# Shaping a minibinder against an HxlR-type protein

A tryptophan in a loop of the target offers a broad aromatic surface, part of a site that also includes helical leucines, alanines and a phenylalanine. The target is an HTH hxlR-type domain-containing protein from Pseudomonadota, and its partner is a 63-residue minibinder with three helices. All structures here are computer models, and their effects on binding are predicted, not measured.

Target sequence: MRDLPKRPPLDPCPIEEVIAVVGGKWKARILLFLAAGPVALAGLRAHLPRAAKPVLLKQLAALEADGLVESMAIARGQAQVREYRLSADGKALVEHLALLLPWALPRLRARGEDWTAPDVPGQTTGLLIPA

Starting binder: PSLIDQIQAIVADGKKNAKTKKEKEAALEKARRVMKKAVKENPKLPAFVKYLDGAVYFALFHQ

Predicted structure:
């Protein structure tokens, strides 16, 4: 049995591809956290405690399927630990996303929604201002 | 090399070689010097660098 589509599919759109690969609650947060280097699942869970483990694993699998994250087993003592890292494409995407933050932050603040950075010893506004 | 590449290299070295708290603090300060230079060169980066600094701290002191 053959059905005709009711209307043709839309042409591909590069910005819709960006939205598709980073969309959802956790993917962008994972990508940004991995900018500092490879992290084991336990580290991701500690950083994102509100994400249930199965949800986080599903998001990591999706990021791997999209070629933005890679994983590998690393020996740690007598055990194996799986670490996750940005791929080359993932690093490039994060670099572009970082440039959007000056546009996005005033929009959040106008709605009364403050962005909260992690509380870090020694982190000061001096990091944001050249010496 | 990009800011991310430079930071990842510093963190990888710190995870391998910094054993004491003082050594981890030195690795963090090395990363912070790179981030300060990047902010000076690109005024669009301060918000990202603030987040990246937190991720670097986590990587050096929590794993």
């Amino acid at each position: 049995m053959r059905d005709l589509p009711k209307r043709p599919p839309l042409d591909p759109c590069p910005i819709e591809e960006v939205i598709a690969v980073v969309g959802g609650k956790w993917k962008a947060r994972i990508l940004l956290f991995l900018a500092a280097g490879p992290v084991a699942l336990a580290g991701l869970r500690a950083h994102l405690p509100r994400a249930a483990k199965p949800v986080l694993l599903k998001q990591l699998a999706a990021l791997e399927a999209d070629g933005l994250v890679e994983s590998m087993a690393i020996a740690r003592g007598q055990a194996q630990v799986r670490e996750y890292r940005l791929s080359a494409d993932g690093k490039a995407l994060v670099e572009h996303l970082a440039l959007l933050l000056p546009w996005a932050l005033p929009r959040l603040r106008a709605r009364g929604e403050d962005w909260t950075a992690p509380d870090v010893p020694g982190q000061t506004t001096g990091l944001l201002i050249p010496a | 090399p990009s800011l991310i590449d430079q930071i990842q290299a510093i963190v990888a070295d710190g995870k391998k070689n910094a054993k004491t708290k003082k050594e981890k603090e030195a690795a963090l300060e090395k990363a912070r010097r790179v981030m300060k230079k990047a902010v000076k060169e690109n005024p669009k980066l301060p918000a990202f660098v603030k987040y990246l600094d937190g991720a670097v701290y986590f990587a050096l002191f929590h794993q």

At the start, binder helix 3 lays Phe48, Tyr51, Leu52 and Ala55 along this nonpolar surface. Helix 1 adds packing through Ile4 and polar contacts through Asp5 and Gln8, while helix 2 reaches target Leu127. Each variant is made from, and compared with, the best design so far, called the parent.

## 1. G54W

G54W leaves computed binding about the same. Binder Gly54, in helix 3, only grazes target Val120 and Gln123, whereas tryptophan rests against target Phe33, His47, Pro118 and Val120. Binder Lys50 gains a salt bridge to target Asp119, but both it and binder Ala47 leave target Trp115. Gains and losses may cancel, and the change is not kept.

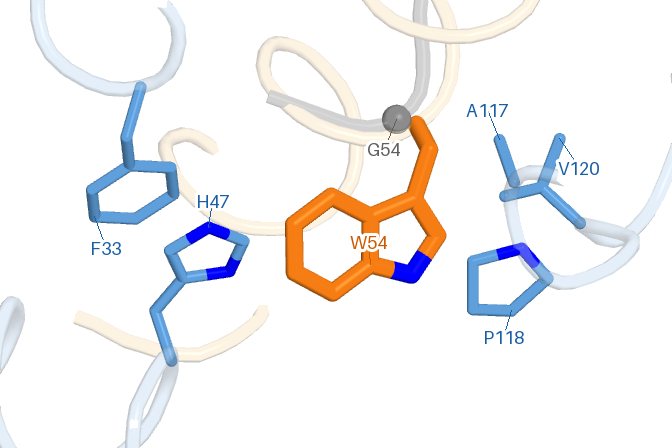
G54W is shown with the old residue in gray, the new side chain in orange, and target Phe33, His47, Pro118 and Val120 in blue. These views use one predicted model apiece and draw its polar contacts as dashes; a bond that most other predictions lack is treated as absent in the text.

## 2. S2M+Y51H+A55D

With S2M+Y51H+A55D, computed binding goes down sharply. In the parent, binder Ser2 hydrogen-bonds to target Glu95, Tyr51 lies against target Leu32 and Trp115, and Ala55 meets target Phe33. The variant cannot be placed reliably on the target. Burying aspartate's charge beside a phenyl ring is one plausible cost, but the changes cannot be separated.

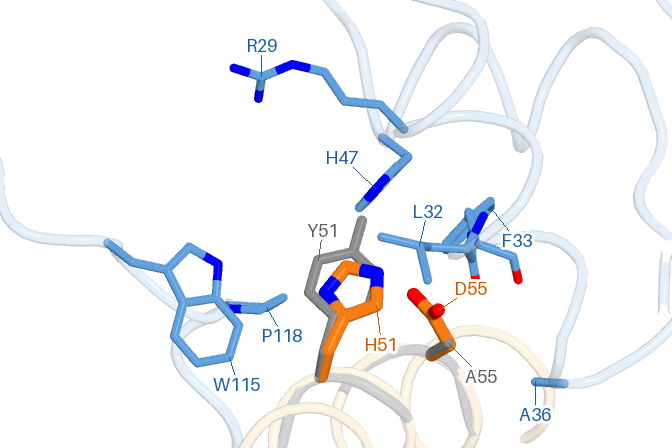
Y51H and A55D are overlaid on the parent's pose near target Leu32, Phe33 and Trp115.

## 3. I4R

I4R alone sends computed binding far down. Binder Ile4, in helix 1, nestles among target Ala35, Lys91, Val94 and Glu95. No dependable bound arrangement emerges with arginine. The site probably needs a compact nonpolar group and cannot accommodate a long, charged one, even with a glutamate nearby.

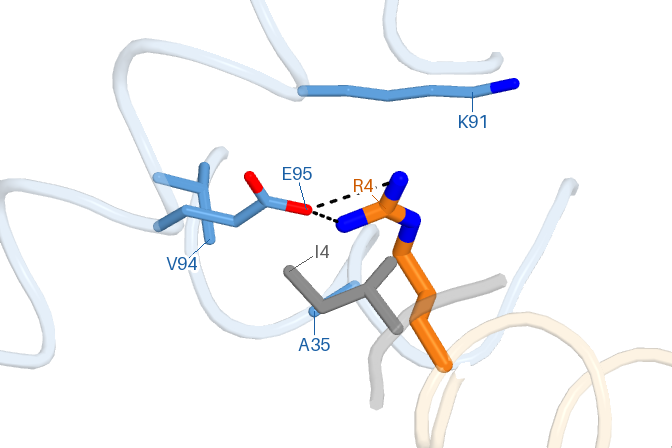
I4R appears among target Ala35, Lys91, Val94 and Glu95.

## 4. S2Q+Y57H+F58Y

Computed binding goes down with S2Q+Y57H+F58Y. Binder Gln2 loses serine's hydrogen bond to target Glu95, and the smaller His57 gives up tyrosine's packing against target Val120 and Pro121. Binder Tyr58 still meets target Phe33 and Ala46, though no longer Gly43. Any of these losses could contribute.

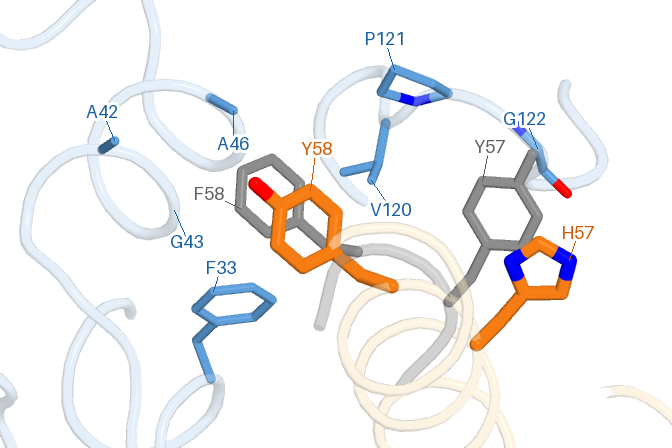
F58Y and Y57H are drawn with target Phe33, Ala46, Val120 and Pro121.

## 5. E29Q

E29Q makes little difference to computed binding. Neither glutamate nor glutamine at this helix 2 position holds a steady contact with the target, which may be why the charge is dispensable. Binder Arg32 now touches target Gly122 and binder Val39 touches target Pro130, without evident benefit.

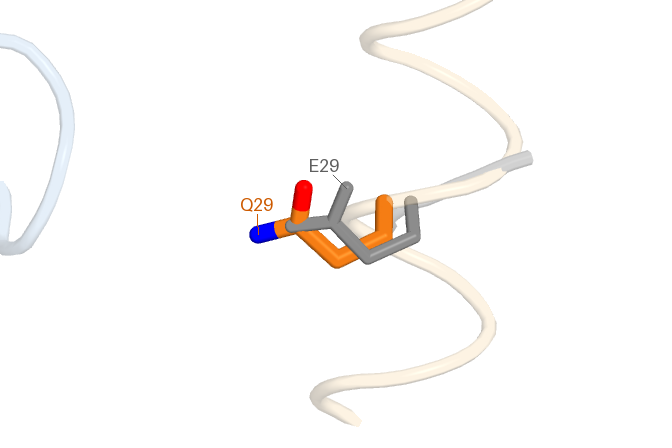
E29Q is shown with no target residue close enough to draw.

## 6. K40V

After K40V, computed binding holds roughly level. This helix 2 position makes no lasting target contact as either a long, charged lysine or a short, branched valine. Binder Arg32 again picks up target Gly122, and the starting design remains the parent.

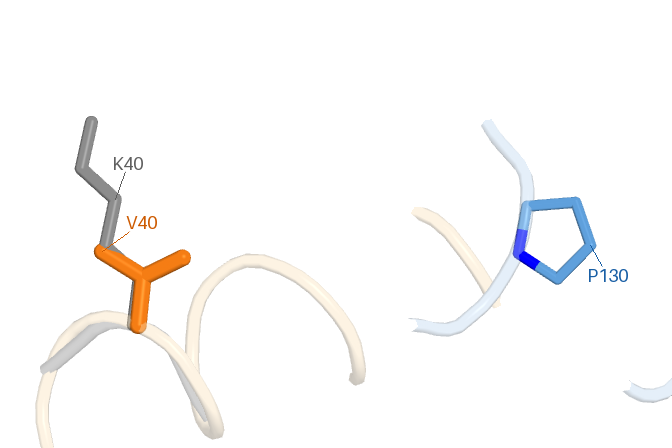
K40V is shown with target Pro130.

## 7. A55L

With A55L, computed binding goes up. Binder Ala55, in helix 3, reaches only target Phe33, while leucine keeps that contact and extends to target Ala36. The larger aliphatic side chain probably covers nonpolar surface that alanine leaves open.

Elsewhere, binder Leu45 gains target Leu99. Binder Ile4 and Ala47 part from target Ala35 and Trp115, respectively, and binder Lys15 loses its hydrogen bond to the backbone of target Pro38. A55L is carried forward in the new parent.

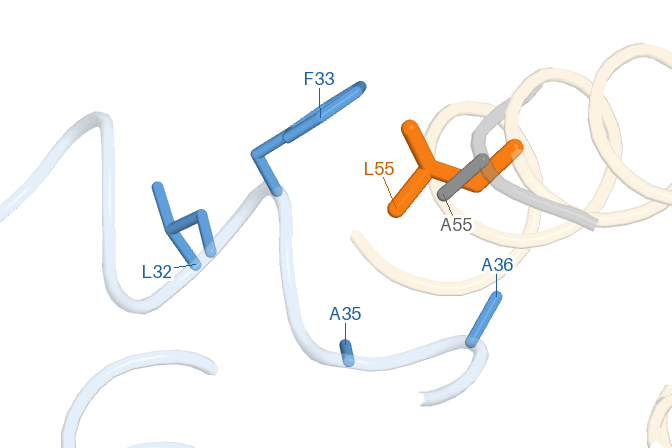
A55L sits beside target Leu32, Phe33, Ala35 and Ala36.

## 8. R32L+A47I+Y51W

R32L+A47I+Y51W brings computed binding down. Binder Ile47 extends alanine's contact with target Leu101 to Pro102, Leu105 and Trp115. Binder Trp51 trades target Ala117 for Phe33 and hydrogen-bonds to the backbone of target Leu32. However, leucine at binder position 32 loses arginine's contact with target Leu127, and binder Asp53 no longer bonds to target Gln123. These losses may outweigh the added packing.

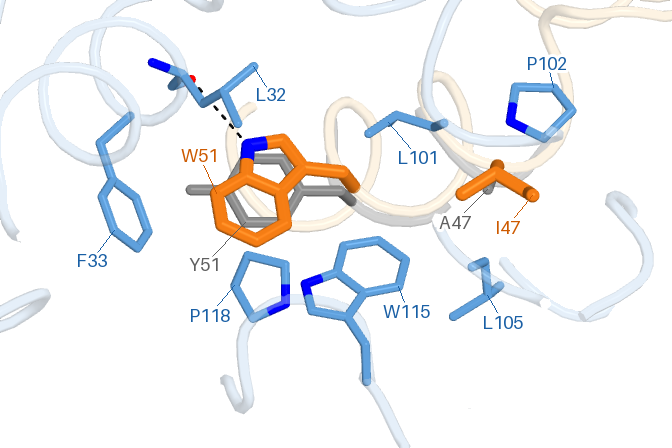
Y51W and A47I are shown with target Leu32, Phe33, Leu101, Leu105 and Trp115.

## 9. K15L+V39D+P43E

Computed binding falls steeply with K15L+V39D+P43E. In the parent, binder Lys15 merely brushes target Pro38, and binder Val39 and Pro43 have no steady partner on the target. None of the replacements finds one, yet the binder shifts, and its Lys44, Asp53 and Tyr57 lose target Pro102, Gln123 and Val120, respectively. New acidic groups in helix 2 and the following loop, or the loss of a rigid proline, may disturb how helix 3 is presented.

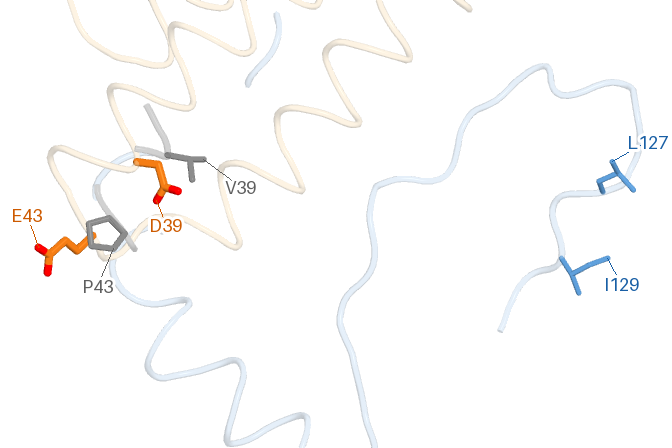
V39D and P43E appear with target Leu127 and Ile129.

## 10. N42V+A47W+F58Q

For N42V+A47W+F58Q, computed binding goes down by a wide margin. Binder Trp47 keeps target Leu101 and adds Leu105 and Trp115. Binder Val42 skims target Leu99 as asparagine did, and binder Gln58 grazes target Phe33, replacing a phenylalanine with no steady contact in this parent. Binder Tyr51 loses target Pro118, but new hydrogen bonds form elsewhere. The contacts do not explain so large a drop.

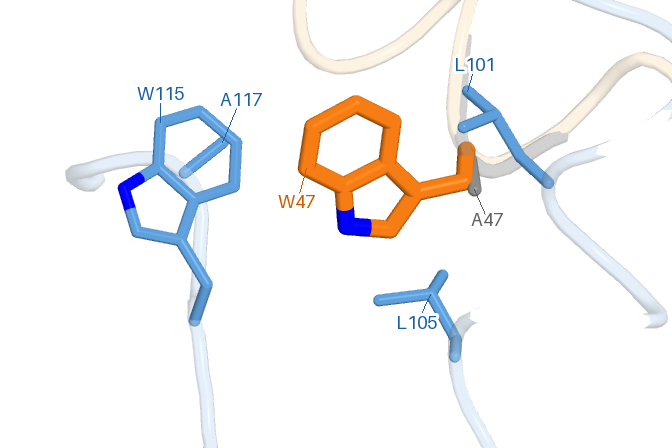
A47W is drawn with target Leu101, Leu105, Trp115 and Ala117.

## 11. E29Q

On the parent carrying Leu55, E29Q again leaves computed binding essentially unchanged. Neither the acid nor the amide engages the target, and no other contacts move. Glutamate stays.

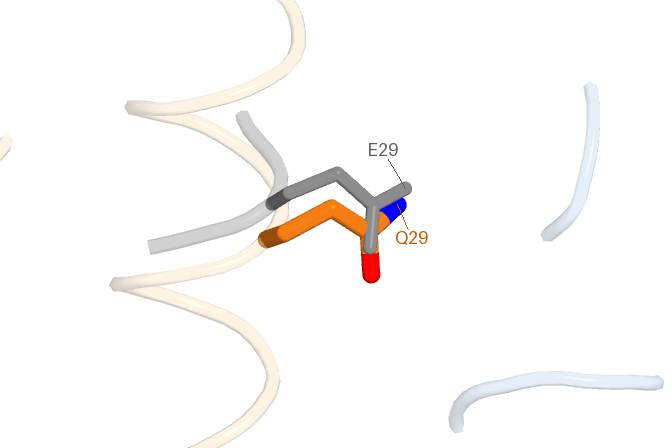
E29Q appears without any target residue in drawing range.

## 12. R32H+K50V+L55F

A large drop in computed binding follows R32H+K50V+L55F. Binder His32 meets target Leu128 instead of Leu127, while binder Val50 exchanges target Leu128 for Trp115. Binder Phe55 keeps target Phe33 and adds Leu32, His47 and Pro118, but leaves Ala36. Binder Leu45, Leu52 and Asp53 also lose target Leu99, Ala36 and Gln123, respectively. The ring may fit less well than leucine, although the other changes could equally be responsible.

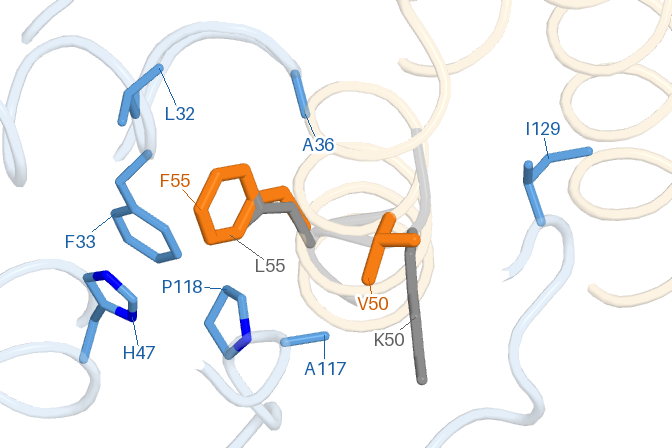
L55F and K50V are shown with target Leu32, Phe33, Ala36, His47, Ala117 and Pro118.

## 13. R32L

R32L by itself takes computed binding down. Binder Arg32 stretches from helix 2 to lie against target Leu127, whereas leucine makes no steady contact. Arginine's reach seems to matter more here than leucine's hydrophobicity, and this change may account for some of the decline in variant 8.

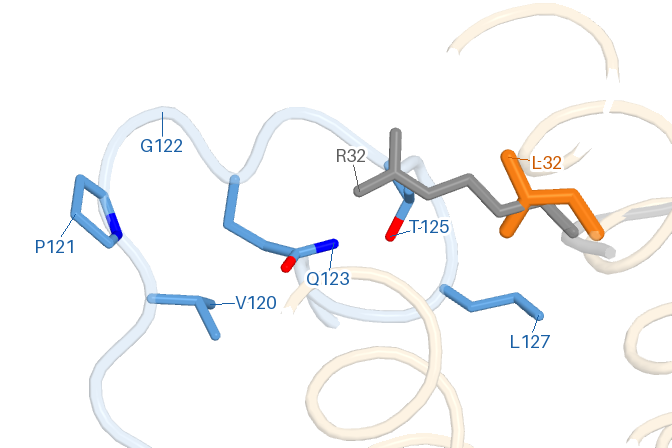
R32L is shown near target Pro121, Gly122, Gln123 and Leu127.

## 14. N42K

Computed binding goes far down with N42K. Binder Asn42, in the loop before helix 3, makes only glancing contact with target Leu99, and lysine has no steady contact. Binder Leu55 even gains target Pro118. These small differences do not account for the result, though asparagine may help to shape the loop.

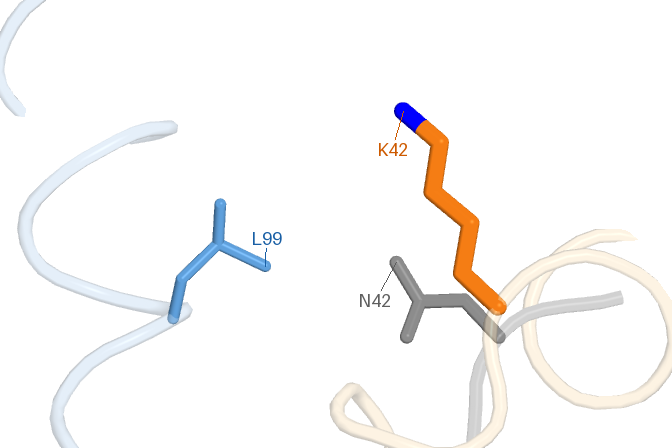
N42K is drawn beside target Leu99.

## 15. Y51W+G54W+F58H

Y51W+G54W+F58H moves computed binding up. All three changes lie in binder helix 3. Trp51 retains tyrosine's contacts with target Leu32, Trp115, Ala117 and Pro118, adds Phe33, and hydrogen-bonds to the Leu32 backbone. Where glycine only skimmed the surface, binder Trp54 covers target Phe33, His47, Pro118 and Val120. Binder His58 meets target His47, replacing an unengaged phenylalanine. Elsewhere, binder Ile7 gains target Ala36, and binder Arg32 bonds to the backbone of target Pro121.

The rings plausibly fill the space between the target's helices and its loop together. No single change can take the credit, since G54W was neutral in the starting design and Y51W was part of an unfavorable combination. This variant becomes the parent.

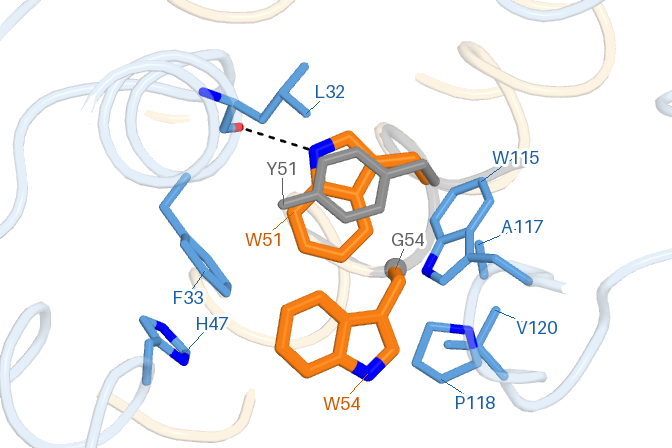
Y51W and G54W lie among target Leu32, Phe33, His47, Trp115, Pro118 and Val120.

## 16. I7E

With I7E, computed binding goes down markedly. Binder Ile7, in helix 1, rests on target Ala36, and glutamate loses this contact. An alanine methyl group offers a carboxylate nothing to replace its surrounding water. The disturbance appears to spread to helix 3: binder Trp51 moves off target Pro118 and onto His47, binder His58 leaves that histidine, and binder Lys50 loses its bond to the target's Pro118 backbone.

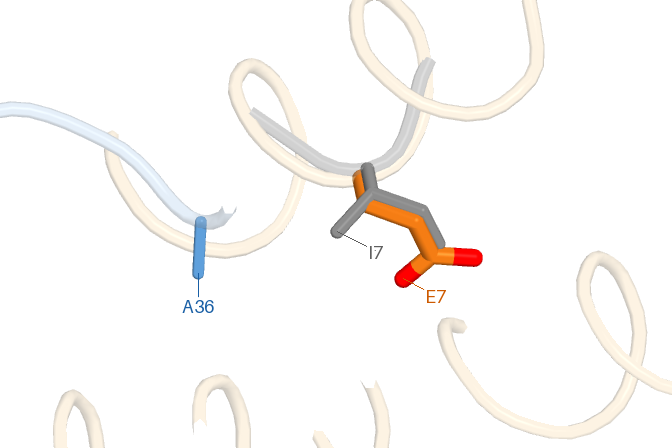
I7E is shown next to target Ala36.

## The final design and what the target wants

The best design is variant 15, which carries Y51W+G54W+A55L+F58H. Its computed binding is far above that of the starting design, and its interface is predicted with confidence.

Final binder: PSLIDQIQAIVADGKKNAKTKKEKEAALEKARRVMKKAVKENPKLPAFVKWLDWLVYHALFHQ

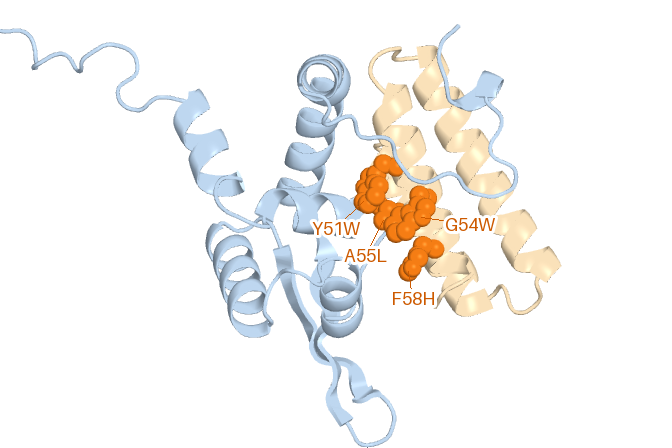
The whole final complex shows the target in pale blue and the binder in pale orange, with side chains that differ from the start as orange spheres.

The predictions favor a broad nonpolar face on binder helix 3. Phe48 lies on target Leu32, Val94 and Ala98, and leucines at binder positions 52 and 55 cover target Ala35 and Ala36. Leu55 is the only change that helps on its own. Tryptophans at 51 and 54 with histidine at 58 are favored as a set, around target Phe33, His47 and the Trp115 loop. Helix 1 is best served by aliphatic side chains at 4 and 7, and helix 2 by arginine's long reach at 32.

Polar contacts border this core in the model. Binder Ser2, Asp5, Lys50 and Asp53 pair with target Glu95, Lys91, Asp119 and Gln123, respectively, and binder Gln8 bonds to the target backbone, although none of these positions is tested alone.

The predictions argue against charged replacements at binder positions 4 and 7, leucine at 32 and lysine at 42. Combined changes also cast doubt on aspartate or phenylalanine at 55, bulkier residues at 47, and acidic residues at 39 and 43. Added bulk appears most useful when it extends the nonpolar core while preserving the binder's placement and its hydrogen bond to target Gln123.